Mutating a minibinder against Pasteurella multocida PM0491

A phenylalanine on a target loop, touched by two helices of the binder, marks this site on PM0491, an uncharacterized protein from Pasteurella multocida.

Target sequence: MQLVFSYIEHKSQVIPVCFWKENHQLHPLTGYLNDPMGGLNYFAFLDKVLSMLRDEDIQQGDISSNSWGVEIHGDQVYFCFLFAQEDTSLHFALSRAVLIDILVLWLAFRSQKPVAGYQEVLSFAEA

Starting 71-residue minibinder: SSAEARANVQYVINFLEMMRILSEAYGFDKTGILEKMLSFAEKRRKKEKPGSDMSKAYSRIIELVKAALAQ

The two are predicted to dock like this:
């Protein structure tokens, strides 16, 4: 499975987006990365989330975005869609360590000068 | 509360805009998720007191999602 980070041009703005290369459908992980956060302090939000994920004393924690309920439970992170919370097709679980790695790369990607058409691809082994 | 109700409406507006961008740029099929959001909002509104801030927020969310489905 391949996760794509991409800068795209939309209405004269260059914006970062994330999607699965194999499936252009809403997915909890890409949805969480794409969540528009109300626009104020997205980098501050990501820094806080990484700080919480890296803190081994936190065994339960809330790292939800505006549209995605995301909770730390031990070494796992659980996702649900806040606008359809009972829909199990939008429930997802990911290793806490893997989410750290993804967020580090996503933060680095978003910290670059936006150039339309620039992409980075992350390959994951299917579990 | 009134602030919570307004925040929920704004979060849906923002989410719908991102879905519209992804649909236009990559052909994401938004119909399935929008139908799920609509069903959820209708169910949650039934659990709220009529005329409450949260009931009004769900009614607004239903309108927004229906408009997005019509696009």
């Amino acid at each position: 499975m391949q996760l794509v980070f991409s800068y795209i041009e939309h209405k004269s703005q260059v914006i970062p987006v994330c999607f699965w290369k194999e499936n252009h459908q809403l997915h909890p992980l890409t949805g969480y990365l794409n969540d528009p956060m109300g626009g104020l302090n997205y980098f501050a939000f990501l820094d806080k989330v990484l700080s919480m994920l890296r803190d081994e004393d936190i065994q339960q924690g809330d790292i939800s975005s505006n549209s995605w309920g995301v909770e730390i439970h031990g070494d796992q992170v659980y996702f649900c869609f806040l606008f359809a919370q009972e829909d199990t097709s939008l429930h997802f679980a990911l290793s806490r360590a893997v989410l750290i790695d993804i967020l580090v790369l996503w933060l680095a990607f978003r910290s670059q000068k936006p150039v339309a058409g620039y992409q980075e691809v992350l390959s994951f082994a299917e579990a | 509360s009134s602030a919570e109700a307004r925040a929920n409406v704004q979060y849906v507006i923002n989410f719908l805009e991102m879905m519209r961008i992804l649909s236009e740029a990559y052909g994401f099929d938004k119909t399935g998720i929008l139908e799920k959001m609509l069903s959820f909002a209708e169910k949650r509104r039934k659990k709220e007191k009529p005329g409450s801030d949260m009931s009004k927020a769900y009614s607004r969310i239903i309108e927004l999602v229906k408009a997005a489905l019509a696009q």

That phenylalanine is the target's Phe83. All structures and outcomes here are computed rather than measured, with each effect judged by comparing predicted interfaces. Each design is made from, and compared with, the best design so far.

1. The binder's Tyr26, on helix 1, hydrogen-bonds to target Ser6 and lies against Ile8, Phe19 and His24. What does Y26V do?

Result: Predicted binding is about the same, so the starting design stays. Valine keeps Phe19 and His24, including a backbone hydrogen bond to the latter, which suggests that the ring and hydroxyl are dispensable.

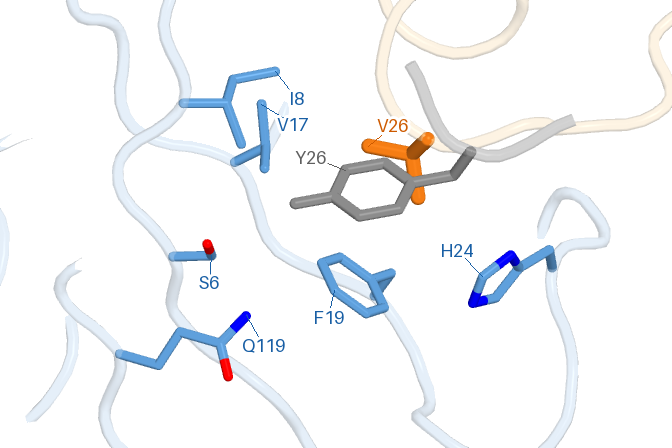
Y26V near target Ser6, Ile8, Phe19 and His24, with the old side chain gray, the new one orange and target residues blue. In every panel, a dashed line is a polar contact in that particular model; the text follows the consensus of the predictions, so the two can differ.

2. Binder Phe15 touches target Leu26, Phe81 and Phe83, binder Lys36 bonds to Asp87 and Ser89, and binder Phe40 covers Phe83, Ala84 and Gln85. How do F15S, K36Q and F40G fare together?

Result: This design is expected to be a far weaker binder and is dropped. Ser15 hydrogen-bonds to target Ser67 and Gln36 to Asp87, while Gly40 only grazes Phe83. Lost aromatic packing and a lost salt bridge are plausible causes, though their shares cannot be separated.

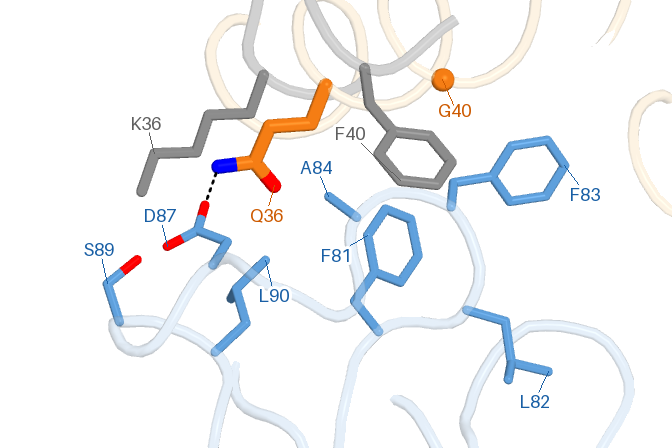
K36Q and F40G with target Phe83, Ala84, Asp87 and Ser89.

3. Binder Arg20 sits near another positive charge, the target's Lys11. What follows from R20T?

Result: The mutation is computed to be neutral and is not kept. Threonine makes no lasting target contact, so the repulsion it removes is probably minor.

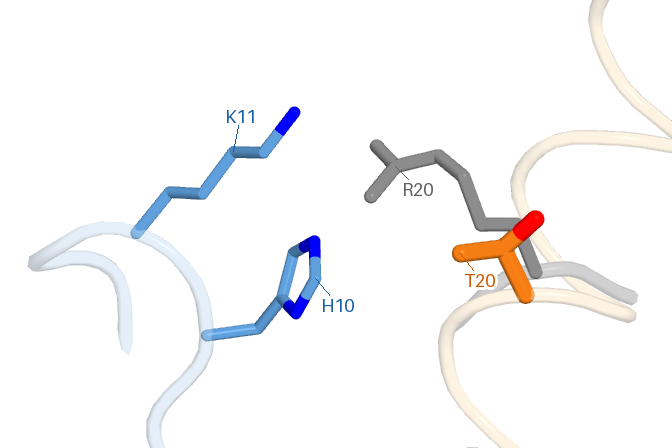
R20T beside target His10 and Lys11.

4. Binder Tyr11, on helix 1, rests against target Asn66. What is the effect of Y11K?

Result: Predicted binding is stronger, and this becomes the best design so far. The lysine retains Asn66, adds a backbone hydrogen bond with it and reaches Phe83. Binder Asn14 and Glu24 also gain hydrogen bonds, to target Asn66 and His10 respectively. A flexible side chain may let the helix settle better.

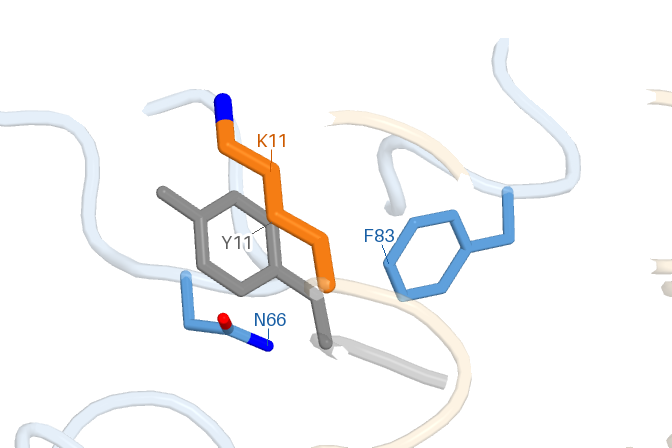
Y11K with target Asn66 and Phe83.

5. Binder Leu22 touches target Val17, binder Tyr26 touches His24, and binder Phe40 lies along the loop from Phe83 to Glu86. What happens with L22N, Y26Q and F40R?

Result: The design is about as likely to bind, by the model, and is set aside. Asn22 only brushes target Val17 and Asn34, Gln26 meets Val17, and Arg40 keeps Ala84 while forming a salt bridge with Glu86. Gains may offset losses.

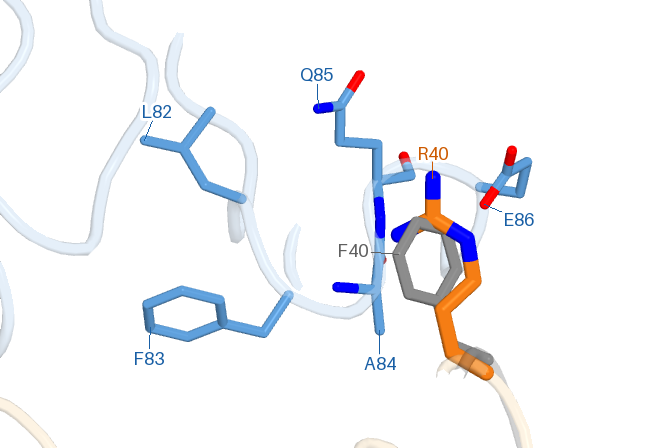
F40R along the target loop from Leu82 to Glu86.

6. Binder Phe15, on helix 1, now nestles against target Ser67, Phe81 and Phe83. What does adding a hydroxyl through F15Y do?

Result: It is expected to hurt greatly, so phenylalanine stays. Tyrosine keeps those neighbors and hydrogen-bonds to target Trp68 and the Gly31 backbone, but binder Lys11 and Asn14 lose their hydrogen bonds with Asn66. Accommodating a polar group in this largely nonpolar spot may displace the helix.

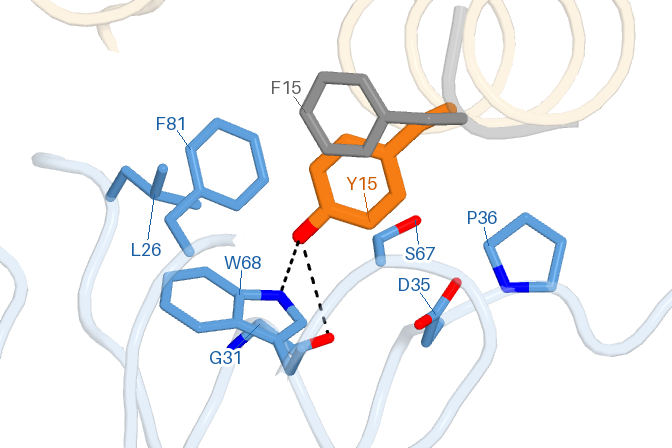
F15Y among target Gly31, Asp35, Pro36, Ser67, Trp68 and Phe81.

7. Binder Asn14 touches target Pro36 and hydrogen-bonds to Asn66. How does N14L compare?

Result: Predicted binding hardly moves, and asparagine remains. Leucine keeps Pro36 without the hydrogen bond, so that bond seems either modest in value or readily compensated.

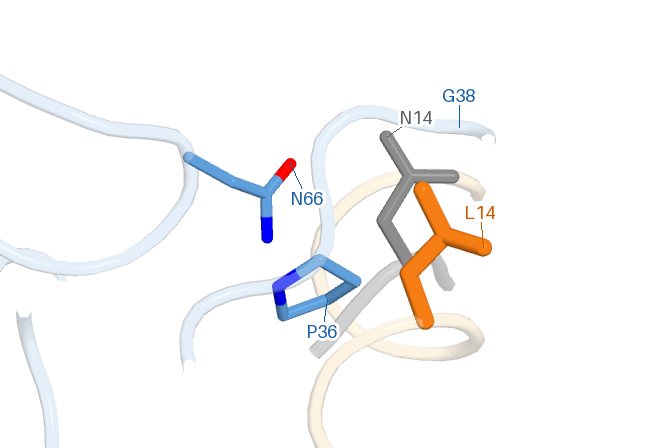
N14L near target Pro36 and Asn66.

8. Binder Arg44, on helix 2, forms a salt bridge with target Glu86. What comes of reversing its charge with R44E?

Result: The reversal is computed to make little difference and is not adopted. Glutamate has no stable partner on the target. The original pair may be exposed to water, which would screen its attraction.

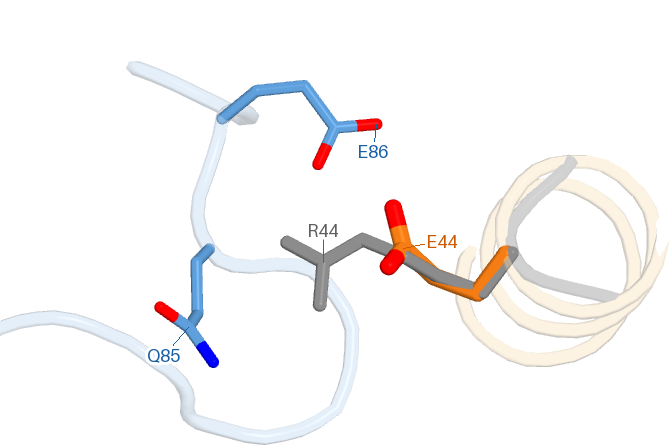
R44E with target Gln85 and Glu86.

9. Binder Asn14 contacts target Pro36 and Asn66, binder Arg20 lies near target Lys11, and binder Ala25 touches Ile8. What do N14I, R20W and A25Q do together?

Result: The design is expected to be a comparable binder, and none of the mutations is kept. Ile14 contacts the same partners, Trp20 finds no consistent one, and Gln25 adds a hydrogen bond to the backbone of target Glu9. These positions appear tolerant, though opposing effects could cancel.

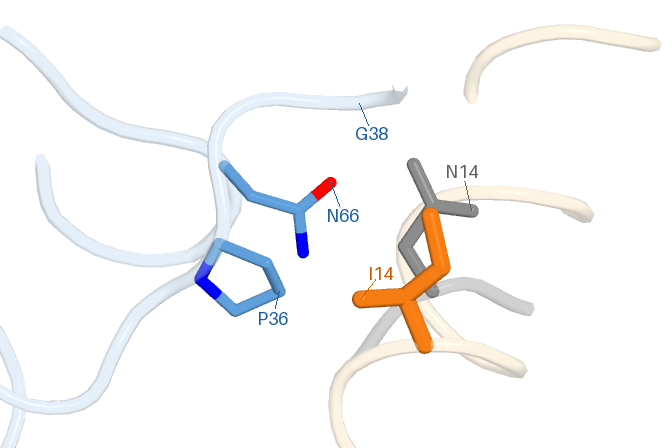
N14I beside target Pro36, Gly38 and Asn66.

10. Binder Met18, on helix 1, leans on target Pro36. What does M18V change?

Result: Predicted binding is essentially unchanged, and methionine stays. The shorter valine still reaches Pro36, which may be all this position needs.

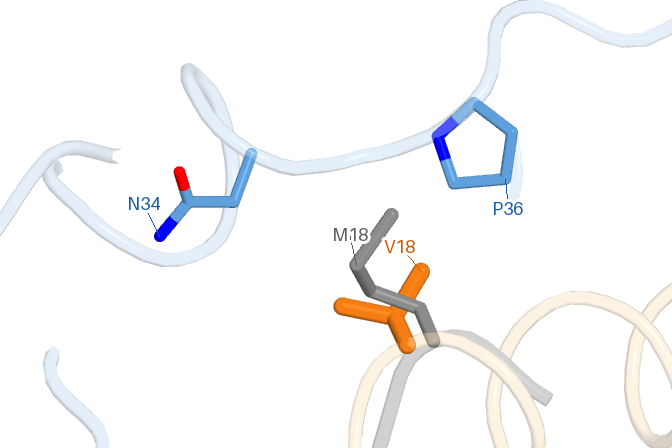
M18V with target Asn34 and Pro36.

11. Binder Phe15 sits against target Ser67, Phe81 and Phe83. How does F15D fare?

Result: The design is far less likely to bind, by the model, and is discarded. Aspartate hydrogen-bonds to Ser67 but loses the aromatic contacts and lies near the negative target Asp35. Together with F15Y, this suggests a need for a nonpolar side chain of phenylalanine's shape.

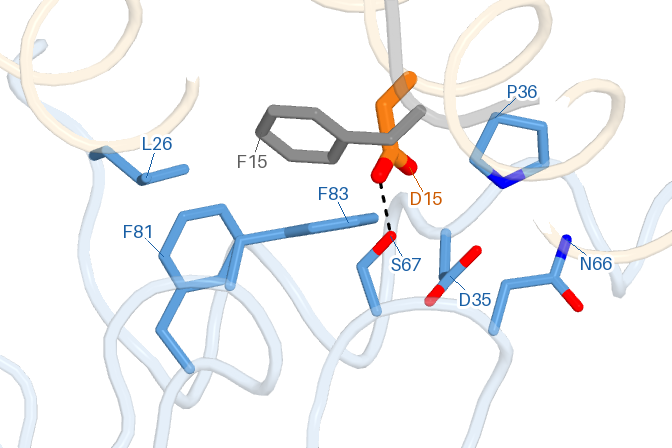
F15D among target Asp35, Ser67, Phe81 and Phe83.

12. Binder Lys36, on helix 2, makes a salt bridge with target Asp87 and a hydrogen bond to Ser89. What is the effect of K36Y?

Result: Predicted binding is weaker, so lysine is retained. Tyrosine lies against Asp87 but makes neither bond, implying that the charged tip matters more here than bulk.

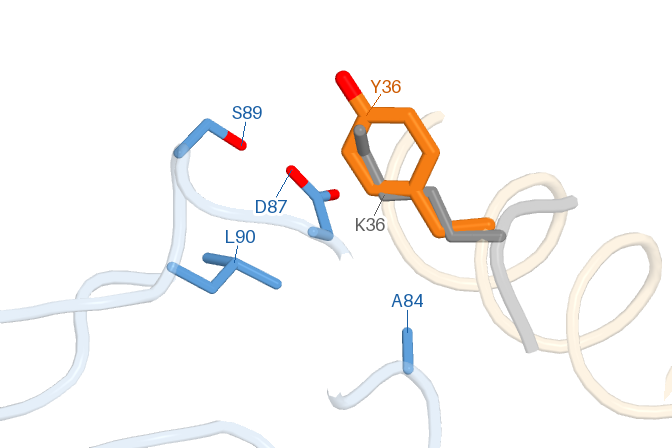
K36Y with target Asp87, Ser89 and Leu90.

13. Binder Asn14 rests on target Pro36 and bonds to Asn66. What happens when N14K puts a charge there?

Result: It is expected neither to help nor to hurt, and is not carried forward. Lysine touches both residues without the hydrogen bond, again suggesting a permissive position.

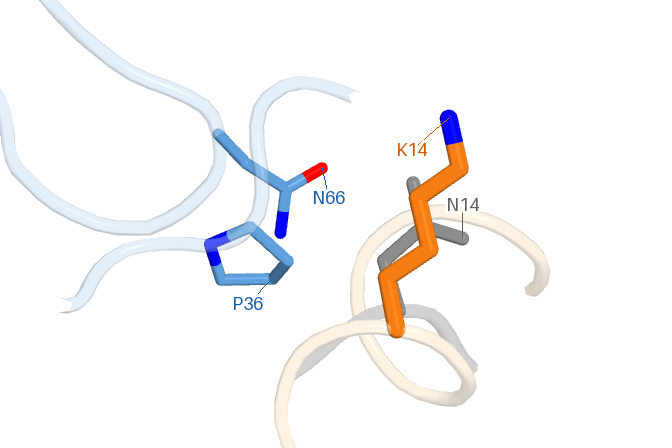
N14K near target Pro36 and Asn66.

14. Binder Phe28, in the loop between helices 1 and 2, contacts target His24, Gln25 and Leu26. What does F28I do?

Result: The mutation is computed to be slightly favorable and joins Y11K in the best design so far. Isoleucine keeps only His24, but binder Phe15 gains target Leu26, binder Leu22 gains Asn34, and binder Tyr26 regains its backbone hydrogen bond with His24. The smaller side chain may let its neighbors fit more closely.

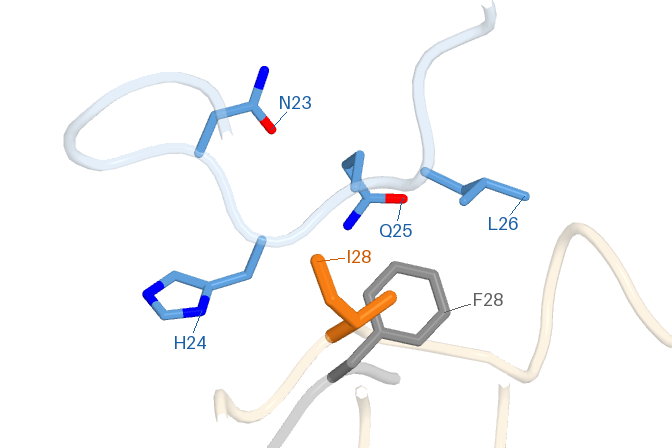
F28I beside target His24, Gln25 and Leu26.

15. Binder Asn8 has no lasting target contact, binder Tyr26 meets Phe19 and His24, and binder Phe40 meets Phe83, Ala84 and Glu86. What follows from N8L, Y26V and F40D?

Result: This design is expected to be a slightly stronger binder, and all three mutations are carried forward. Leu8 reaches target Phe83, Val26 sits on Val17 and Phe19, and Asp40 still touches Phe83 and Ala84. Extra nonpolar cover for Phe83 is a possible reason, but no single mutation can take the credit.

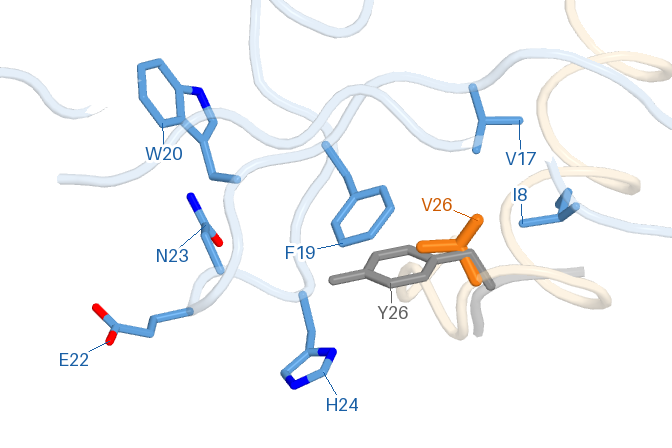
Y26V with target Ile8, Val17, Phe19 and His24.

16. Binder Met18 now touches target Asn34 and Pro36. How does M18L compare?

Result: Predicted binding stays level, and the mutation is left out. Leucine contacts the target's Asn34, Asp35 and Met37 instead. As with valine, a different nonpolar side chain seems to serve equally well.

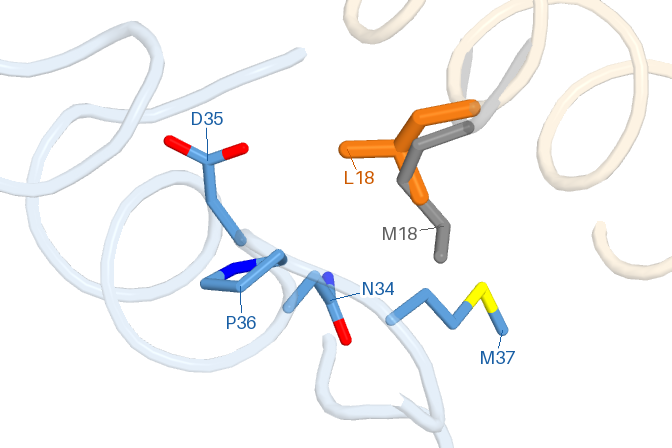
M18L along target Asn34, Asp35, Pro36 and Met37.

17. Binder Lys11 contacts target Asn66 and Phe83, binder Ile21 touches His10, and binder Ala25 touches Ile8 and His10. What do K11M, I21Y and A25M do together?

Result: The combination is computed to be neutral and is not kept. Each new residue retains the old partners, and Met25 adds target Val17. Met11 also preserves the backbone hydrogen bond with Asn66, hinting that a long, flexible chain matters more there than charge.

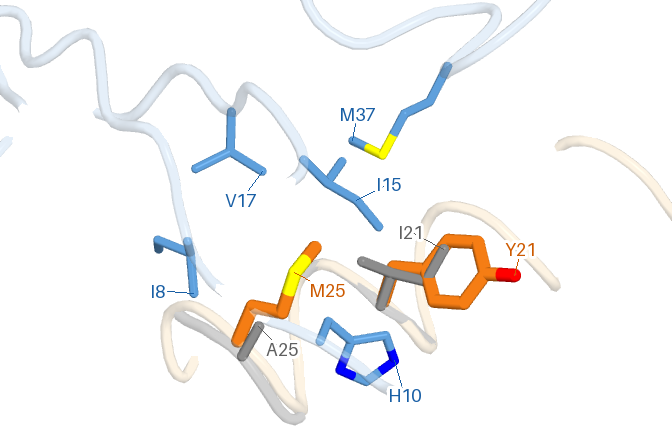
A25M and I21Y with target Ile8, His10 and Val17.

The best overall is design 15, which carries N8L, Y11K, Y26V, F28I and F40D. It is expected to be a far stronger binder than the start, and its interface is predicted with confidence.

Final sequence: SSAEARALVQKVINFLEMMRILSEAVGIDKTGILEKMLSDAEKRRKKEKPGSDMSKAYSRIIELVKAALAQ

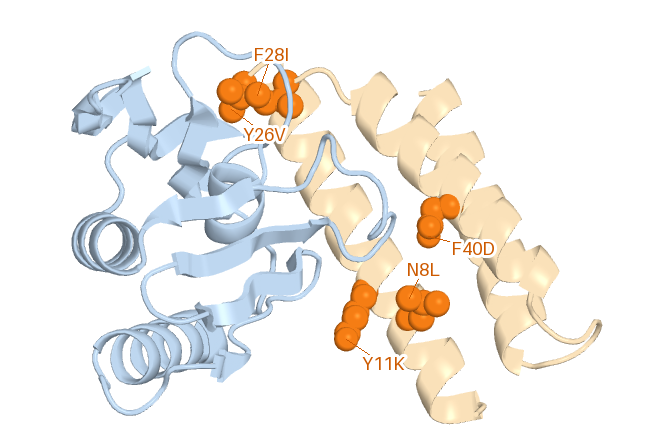
The whole final complex, with the target pale blue, the binder pale orange and side chains that differ from the start as orange spheres.

The predictions favor a binder that surrounds the target's Phe81 and Phe83 with nonpolar groups. Binder Phe15 is central, and Leu8, Val12, Ile33 and Met37 complete the patch, though none of those is tested alone. They also favor lysine at binder position 36, facing target Asp87 and Ser89, a long, flexible side chain at 11 beside target Asn66 and, slightly, isoleucine over phenylalanine at 28.

Binder positions 14, 18, 20, 26 and 44 accept the substitutions tried singly, and position 40 need not be aromatic, at least alongside other mutations. The changes to avoid, by the model, are a polar or charged group at 15, even one added hydroxyl, and trading the charge at 36 for an aromatic ring.